A binder to this site on the DUF4907 domain-containing protein from Flavobacteriales faced a mixed surface: strands and loops on which leucines and isoleucines, which favor burial, lie among lysines and polar groups, which need water or a partner. All structures and outcomes here were computed predictions, untested by experiment.

Target sequence: MIKRFGKFLFVSGIIMVGCKKKSGDFEIKITQQDAGYGYQIIKKKKILINQPYIPAINKQQPFKNSTEAHKTADLVVSKIGKLSLPRVSVQELDSMNITY

Starting minibinder, 93 residues: GISLEEVLDLAEKVLETGSKKLMKELMRHAKEAAKNGTDDVKYFFYLVITLNFPIEMAEYSGPKKEIKKMIKQLEKYIRESIAKLRKQIAAAQ

Predicted structure:
């Protein structure tokens, strides 16, 4: 008993339907401002938040770099995803080391 | 709890009146929506929660034009979401 061949080739024809990403419905887009960066939060191709400036401070100052803008946007997305108010505090900016 | 139709009625009242009390009441239902809601129900509440941001900005910072534009745009999205959900409720009957 040496060889056996089955005509089975591709039995598992299950089509893998792509799963949505865990945070896949929210998109962060970094925007260019005159002297820095802002962000947009997008869902279903609609802009929900357009934030050209660092939130919580009492002046219109863009983020120094895209990394700081993205960190702040990540926090906002996290809050929206938990169905919490997406407010950013000065204490949260400080803990993220946002320059302002 | 209240029904989805009652939640949508409450949301329309919030949009009509701007009532913070009614908004707070509407937000109490967000936890249940997150737990047991369809994607369309969750999207509705994401819009409602997001609307609180420019409303609070307007009260705190004062500037009008860009904040008012954001509020109008989100209210439009919320009304579209309400219409979609009402259509789904009607189809399920």
């Amino acid at each position: 008993m040496i060889k056996r061949f089955g005509k089975f080739l591709f039995v598992s024809g299950i089509i893998m339907v792509g799963c949505k990403k865990k945070s896949g419905d929210f998109e962060i887009k970094i925007t260019q401002q005159d002297a820095g960066y802002g962000y947009q939060i997008i869902k279903k191709k609609k802009i929900l938040i357009n934030q050209p400036y660092i939130p919580a401070i009492n002046k219109q100052q863009p983020f120094k770099n895209s990394t700081e803008a993205h960190k702040t946007a990540d926090l906002v997305v996290s809050k929206i995803g938990k169905l919490s108010l997406p407010r950013v505090s000065v204490q949260e900016l400080d803990s993220m080391n946002i320059t302002y | 709890g209240i029904s989805l139709e009652e939640v949508l009625d409450l949301a329309e009242k919030v949009l009509e009146t701007g009532s913070k009390k009614l908004m707070k009441e509407l937000m109490r239902h967000a936890k249940e929506a997150a737990k047991n809601g369809t994607d369309d129900v969750k999207y509705f509440f994401y819009l409602v929660i997001t609307l609180n941001f420019p409303i609070e900005m307007a009260e705190y910072s004062g500037p009008k034009k860009e904040i008012k534009k954001m509020i109008k745009q989100l209210e439009k999205y919320i009304r579209e979401s309400i219409a979609k959900l009402r259509k789904q409720i009607a189809a399920a009957q």

Each trial changed the best design so far, and changes were carried forward only where stated.

With tyrosine in place of Thr50, in the binder's third helix, the predicted interface was likely worse than that of the starting design. Neither version could be placed reliably on the target, so no contacts explained the difference.

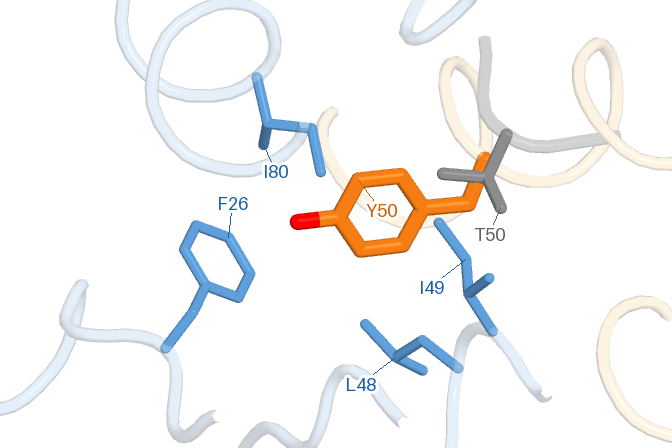
Tyrosine (orange) in place of Thr50 (gray), with target Phe26, Leu48, Ile49 and Ile80 (blue). Here and below, any dashes link polar atoms that lie close in one sampled model; some don't hold up in repeat predictions, and the text doesn't count them.

When glutamate in place of Tyr43 and histidine in place of Pro54 were modeled, the complex was greatly stabilized, and both changes were carried forward. The binder now took a defined position: Glu43 lay against target Lys43 and Lys44, forming a salt bridge with the former, while His54 rested on target Ile49. An acid suits those lysines, and removing proline may have steadied the third helix, but this trial could not divide the credit.

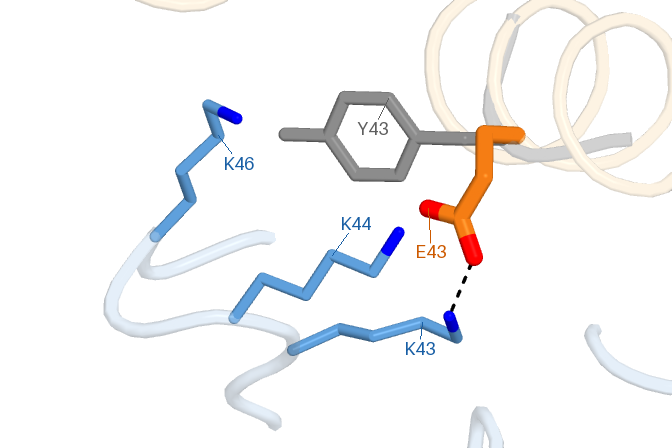
Glutamate in place of Tyr43, with target Lys43, Lys44 and Lys46.

Introduced into the best design so far, valine in place of the binder's Ile49 produced a loss in predicted binding. This third-helix isoleucine had touched target Leu83 and Leu85; valine met Leu85 and Pro86 instead. One carbon shorter, it probably filled the space beside this hydrophobic loop less well.

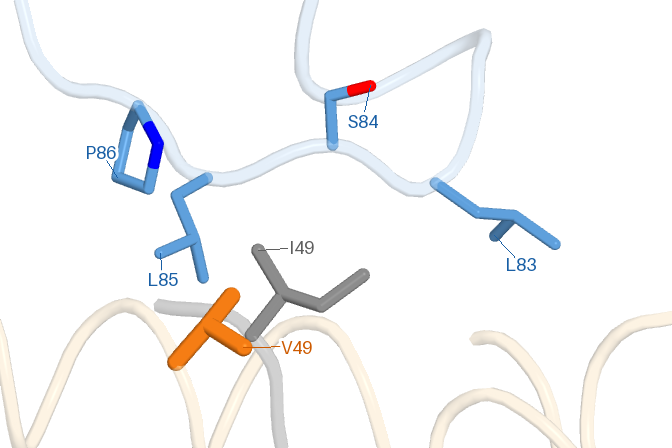
Valine in place of binder Ile49, with target Leu83, Leu85 and Pro86.

The variant with leucine in place of Ala34, in the second helix, was predicted to bind neither more strongly nor more weakly. Leucine kept alanine's contact with target Leu83 and added Lys82, but the binder shifted, and its Thr50 left target Ile49. The gains and losses may have canceled.

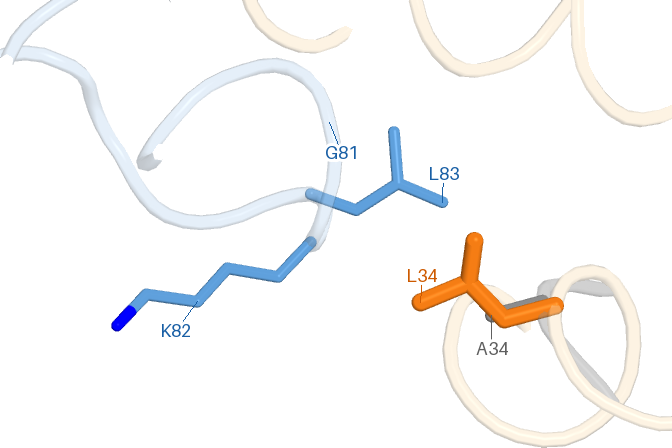
Leucine in place of Ala34, the old binder overlaid on the new pose, with target Lys82 and Leu83.

Computationally, the binder carrying glycine in place of Ala34 and arginine in place of Met70 bound comparably to the best design so far. Glycine nearly gave up alanine's contact with target Leu83. In the fourth helix, arginine lay against target Ile47 as methionine had, presumably using the nonpolar stretch of its side chain.

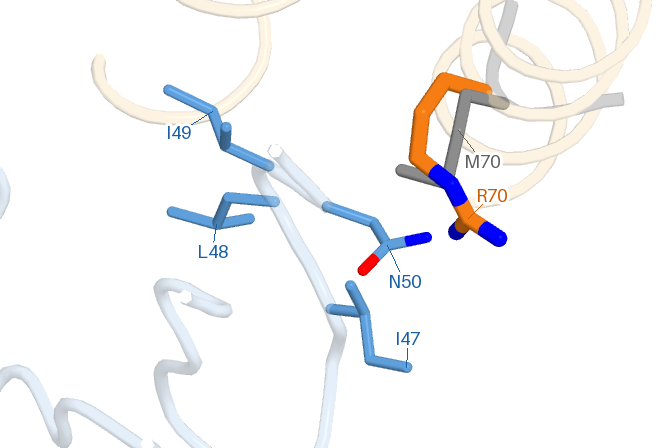
Arginine in place of Met70, with target Ile47 and Asn50.

With isoleucine in place of Leu47 and valine in place of Phe53, both in the third helix, the predicted interface was likely equal to that of the best design so far. Binder residue 47 only grazed target Leu48 either way. Valine kept the ring's contact with target Pro86 but lost target Ile49. Meanwhile the binder's own Ile49 gained target Ile80 and Pro86, perhaps compensating.

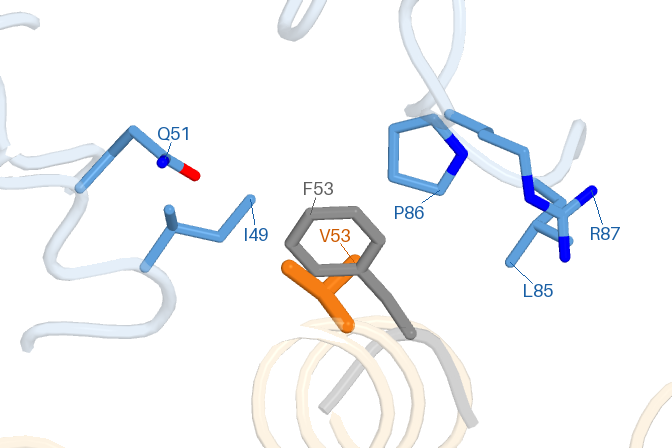
Valine in place of Phe53, with target Ile49 and Pro86.

When methionine in place of Leu74 was modeled, the complex was severely destabilized. Both side chains reached target Leu48 from the fourth helix, although binder Ala34 now lost target Leu83. Branched leucine may fit better than flexible methionine, but the contacts did not explain so large a drop.

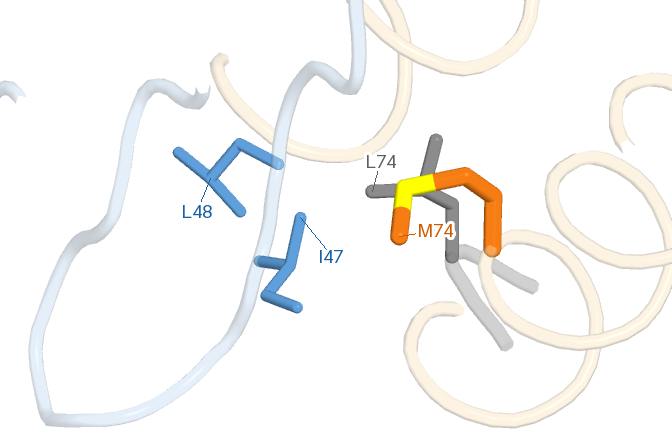
Methionine in place of Leu74, with target Ile47 and Leu48.

Introduced together, valine in place of Ala30 and methionine in place of Phe53 produced a loss in predicted binding. In the second helix, alanine had brushed target Leu83, whereas valine made no lasting contact. Methionine kept the ring's partners, target Ile49 and Pro86. Binder Tyr46 left target Leu83, a possible cost that could not be assigned to either change.

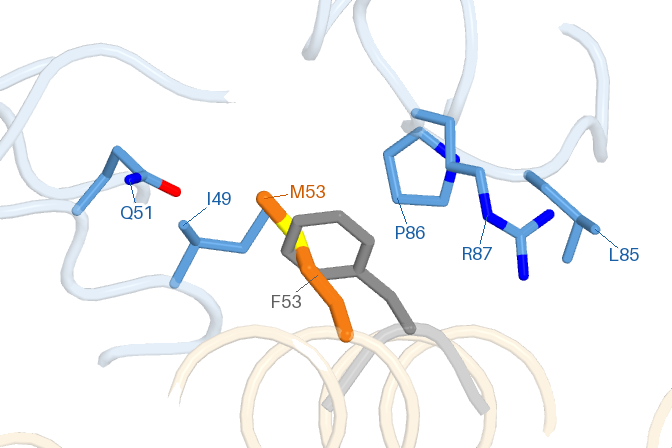
Methionine in place of Phe53, with target Ile49, Gln51 and Pro86.

The variant with alanine in place of His54 was predicted to be much the weaker binder. Histidine had rested on target Ile49; with alanine, the binder could no longer be placed with confidence. Because alanine favors helices, this suggested that the histidine side chain itself mattered, beyond any benefit of removing proline.

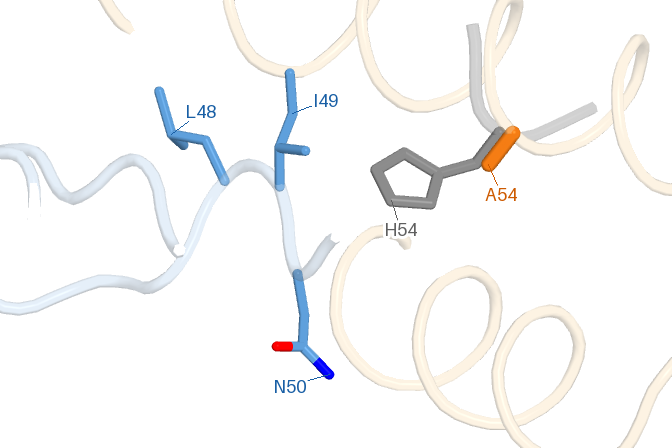
Alanine in place of His54, with target Leu48, Ile49 and Asn50.

Computationally, the binder carrying asparagine in place of Glu43 and alanine in place of Leu74 bound less favorably than the best design so far. Neutral asparagine lost the salt bridge and only skimmed target Lys43 and Lys44, while alanine fell short of target Leu48. Either loss could have been responsible.

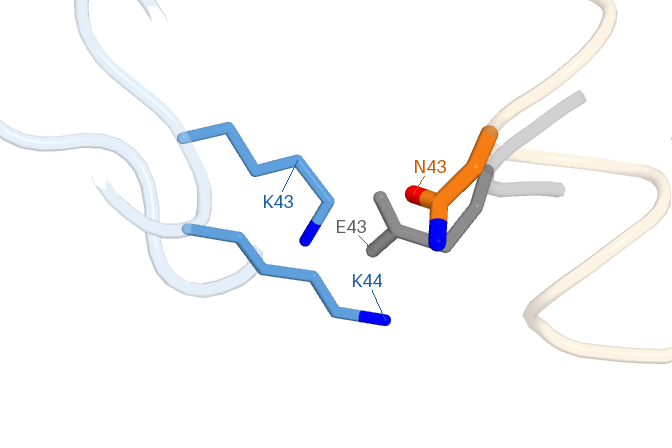
Asparagine in place of Glu43, with target Lys43 and Lys44.

With tyrosine in place of Ala30 and valine in place of Phe53, the predicted interface was likely far worse. Tyrosine pressed on target Leu83 and hydrogen-bonded to the backbone there and at Ser84, but binder Phe45 lost target Leu83 and binder Ile49 lost target Leu85. Valine again kept only target Pro86. Since valine had been tolerated in another pairing, suspicion fell on the bulky tyrosine.

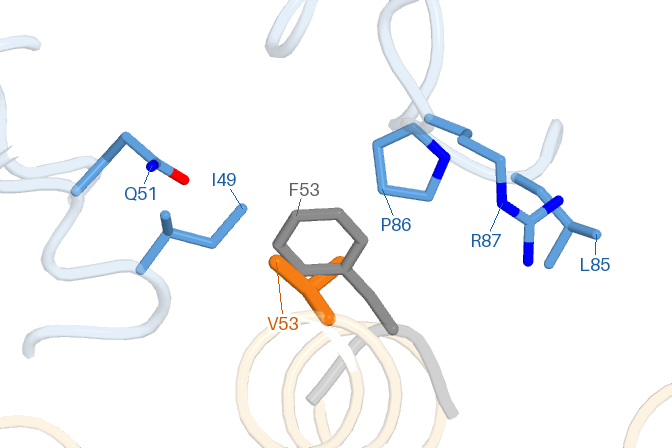
Valine in place of Phe53, with target Ile49, Leu85 and Pro86.

When isoleucine in place of Met27 was modeled, the complex was stabilized, and the change was carried forward. Methionine had made no consistent contact from the second helix; isoleucine settled against target Leu85. Binder Ile49 also gained target Ile80, though binder Tyr46 lost target Leu83. The branched side chain probably helped bury the hydrophobic loop.

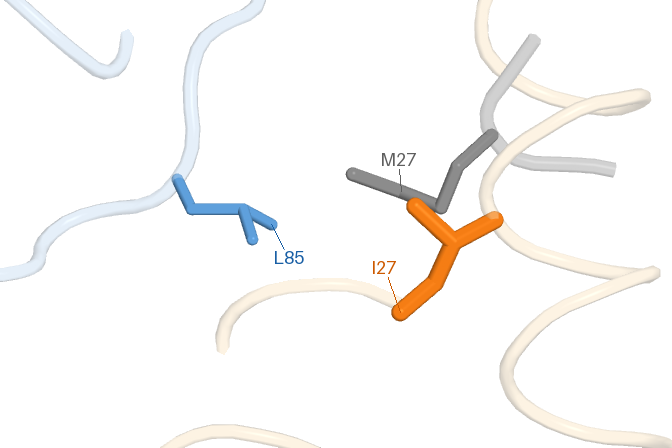
Isoleucine in place of Met27, with target Leu85.

Introduced into the fourth helix, tryptophan in place of Tyr77 produced no net change in predicted binding. Either ring lay along target Lys46, and the larger one found no new partner, while binder Leu74 slipped off target Leu48.

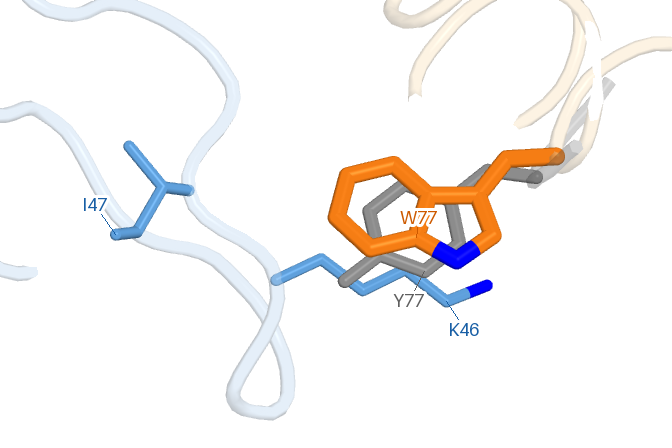
Tryptophan in place of Tyr77, with target Lys46 and Ile47.

The variant with aspartate in place of Glu43 and tyrosine in place of binder Ile49 was predicted to bind far more weakly. Aspartate formed salt bridges with target Lys43 and Lys44, where glutamate had bridged only Lys43. Tyrosine, however, abandoned isoleucine's contacts with target Ile80, Leu85 and Pro86 for Leu83 and Ser84, hydrogen-bonding to the Leu83 backbone. The added polar interactions apparently could not replace that hydrophobic fit.

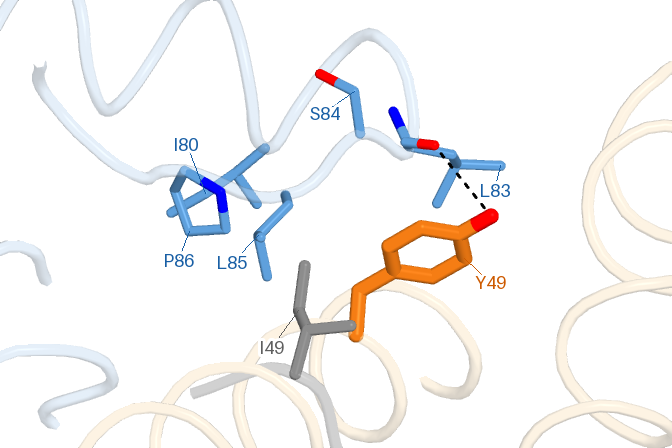
Tyrosine in place of binder Ile49, with target Ile80, Leu83, Ser84, Leu85 and Pro86.

Computationally, the binder carrying aspartate in place of Glu56, in the third helix, bound comparably to the best design so far. Glutamate had formed a salt bridge with target Arg87, which the shorter acid scarcely reached, so that pair probably contributed little.

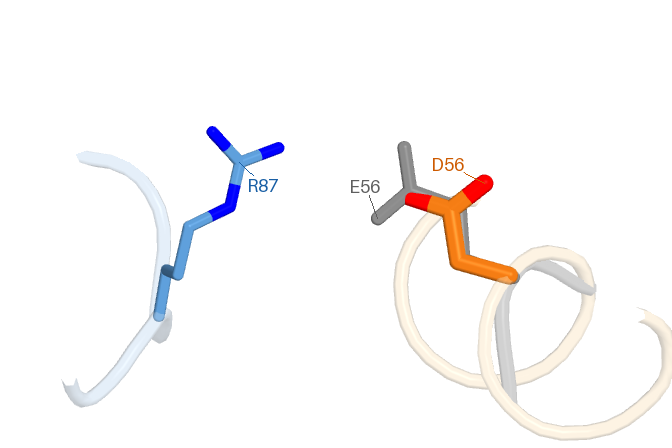
Aspartate in place of Glu56, with target Arg87.

With isoleucine in place of Lys35 and leucine in place of Tyr60, the predicted interface was likely as good as before. In the second helix, isoleucine sat against target Leu83, which lysine had only grazed. In the third, leucine gave up tyrosine's packing and hydrogen bond with target Asn58. The two effects may have offset each other.

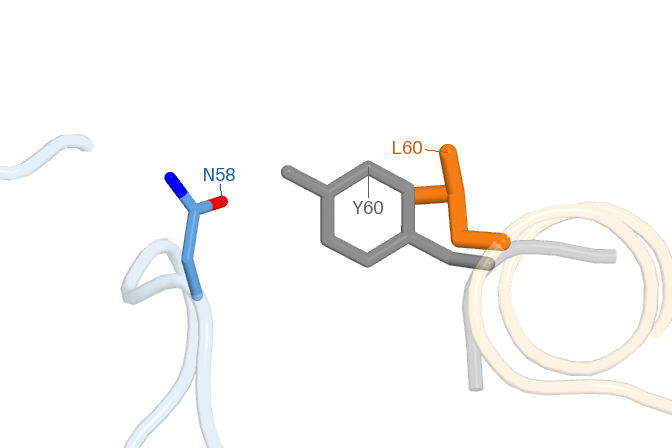
Leucine in place of Tyr60, with target Asn58.

When asparagine in place of Lys64 was modeled, the complex was essentially unaffected. This loop lysine had hardly reached target Gln60, and asparagine held no contact, consistent with a peripheral position.

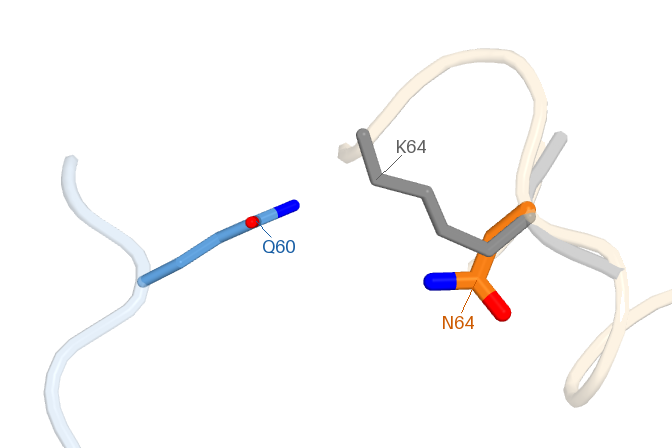
Asparagine in place of Lys64, with target Gln60.

Introduced into the third helix, methionine in place of Phe45 and tyrosine in place of Glu56 produced a loss in predicted binding. Methionine retained target Leu83, and tyrosine leaned on target Arg87 without the salt bridge. Binder Ile49 traded target Ile80 and Leu85 for Leu83, which may have mattered more, since the bridge had seemed dispensable.

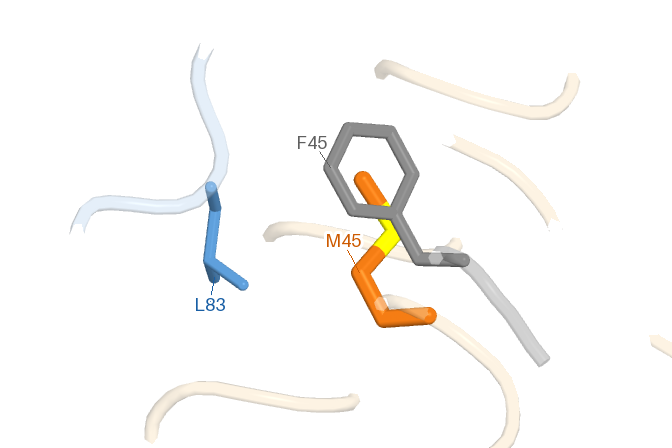
Methionine in place of Phe45, with target Leu83.

The best design overall carried isoleucine in place of Met27, glutamate in place of Tyr43 and histidine in place of Pro54. Its predicted interface was confident and ranked far above that of the start.

Final sequence: GISLEEVLDLAEKVLETGSKKLMKELIRHAKEAAKNGTDDVKEFFYLVITLNFHIEMAEYSGPKKEIKKMIKQLEKYIRESIAKLRKQIAAAQ

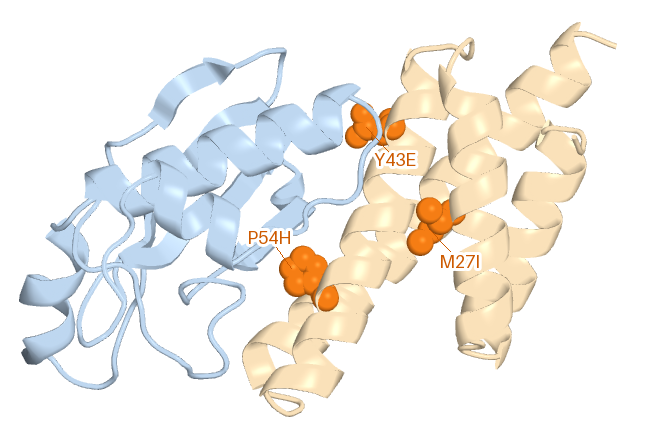
The final complex, with the target pale blue, the binder pale orange and the side chains that differ from the start as orange spheres.

The predictions favored a hydrophobic center with polar partners around it. On the target's strands, they favored histidine at binder position 54, which in the final model touched target Ile49 and hydrogen-bonded to the Asn50 backbone, and leucine at 74 against target Leu48. An acid at 43 appeared to suit target Lys43, though it was never tested alone. At the target's Leu83 to Pro86 loop, they favored isoleucine at binder positions 27 and 49. Binder positions 34, 56, 64 and 77 each tolerated a change made alone.

The predictions argued against alanine at binder position 54, methionine at 74 and valine at 49, and, less directly, against tyrosine at 30 or 49. Extra hydrogen bonds to the target loop did not rescue designs that lost their hydrophobic fit against it.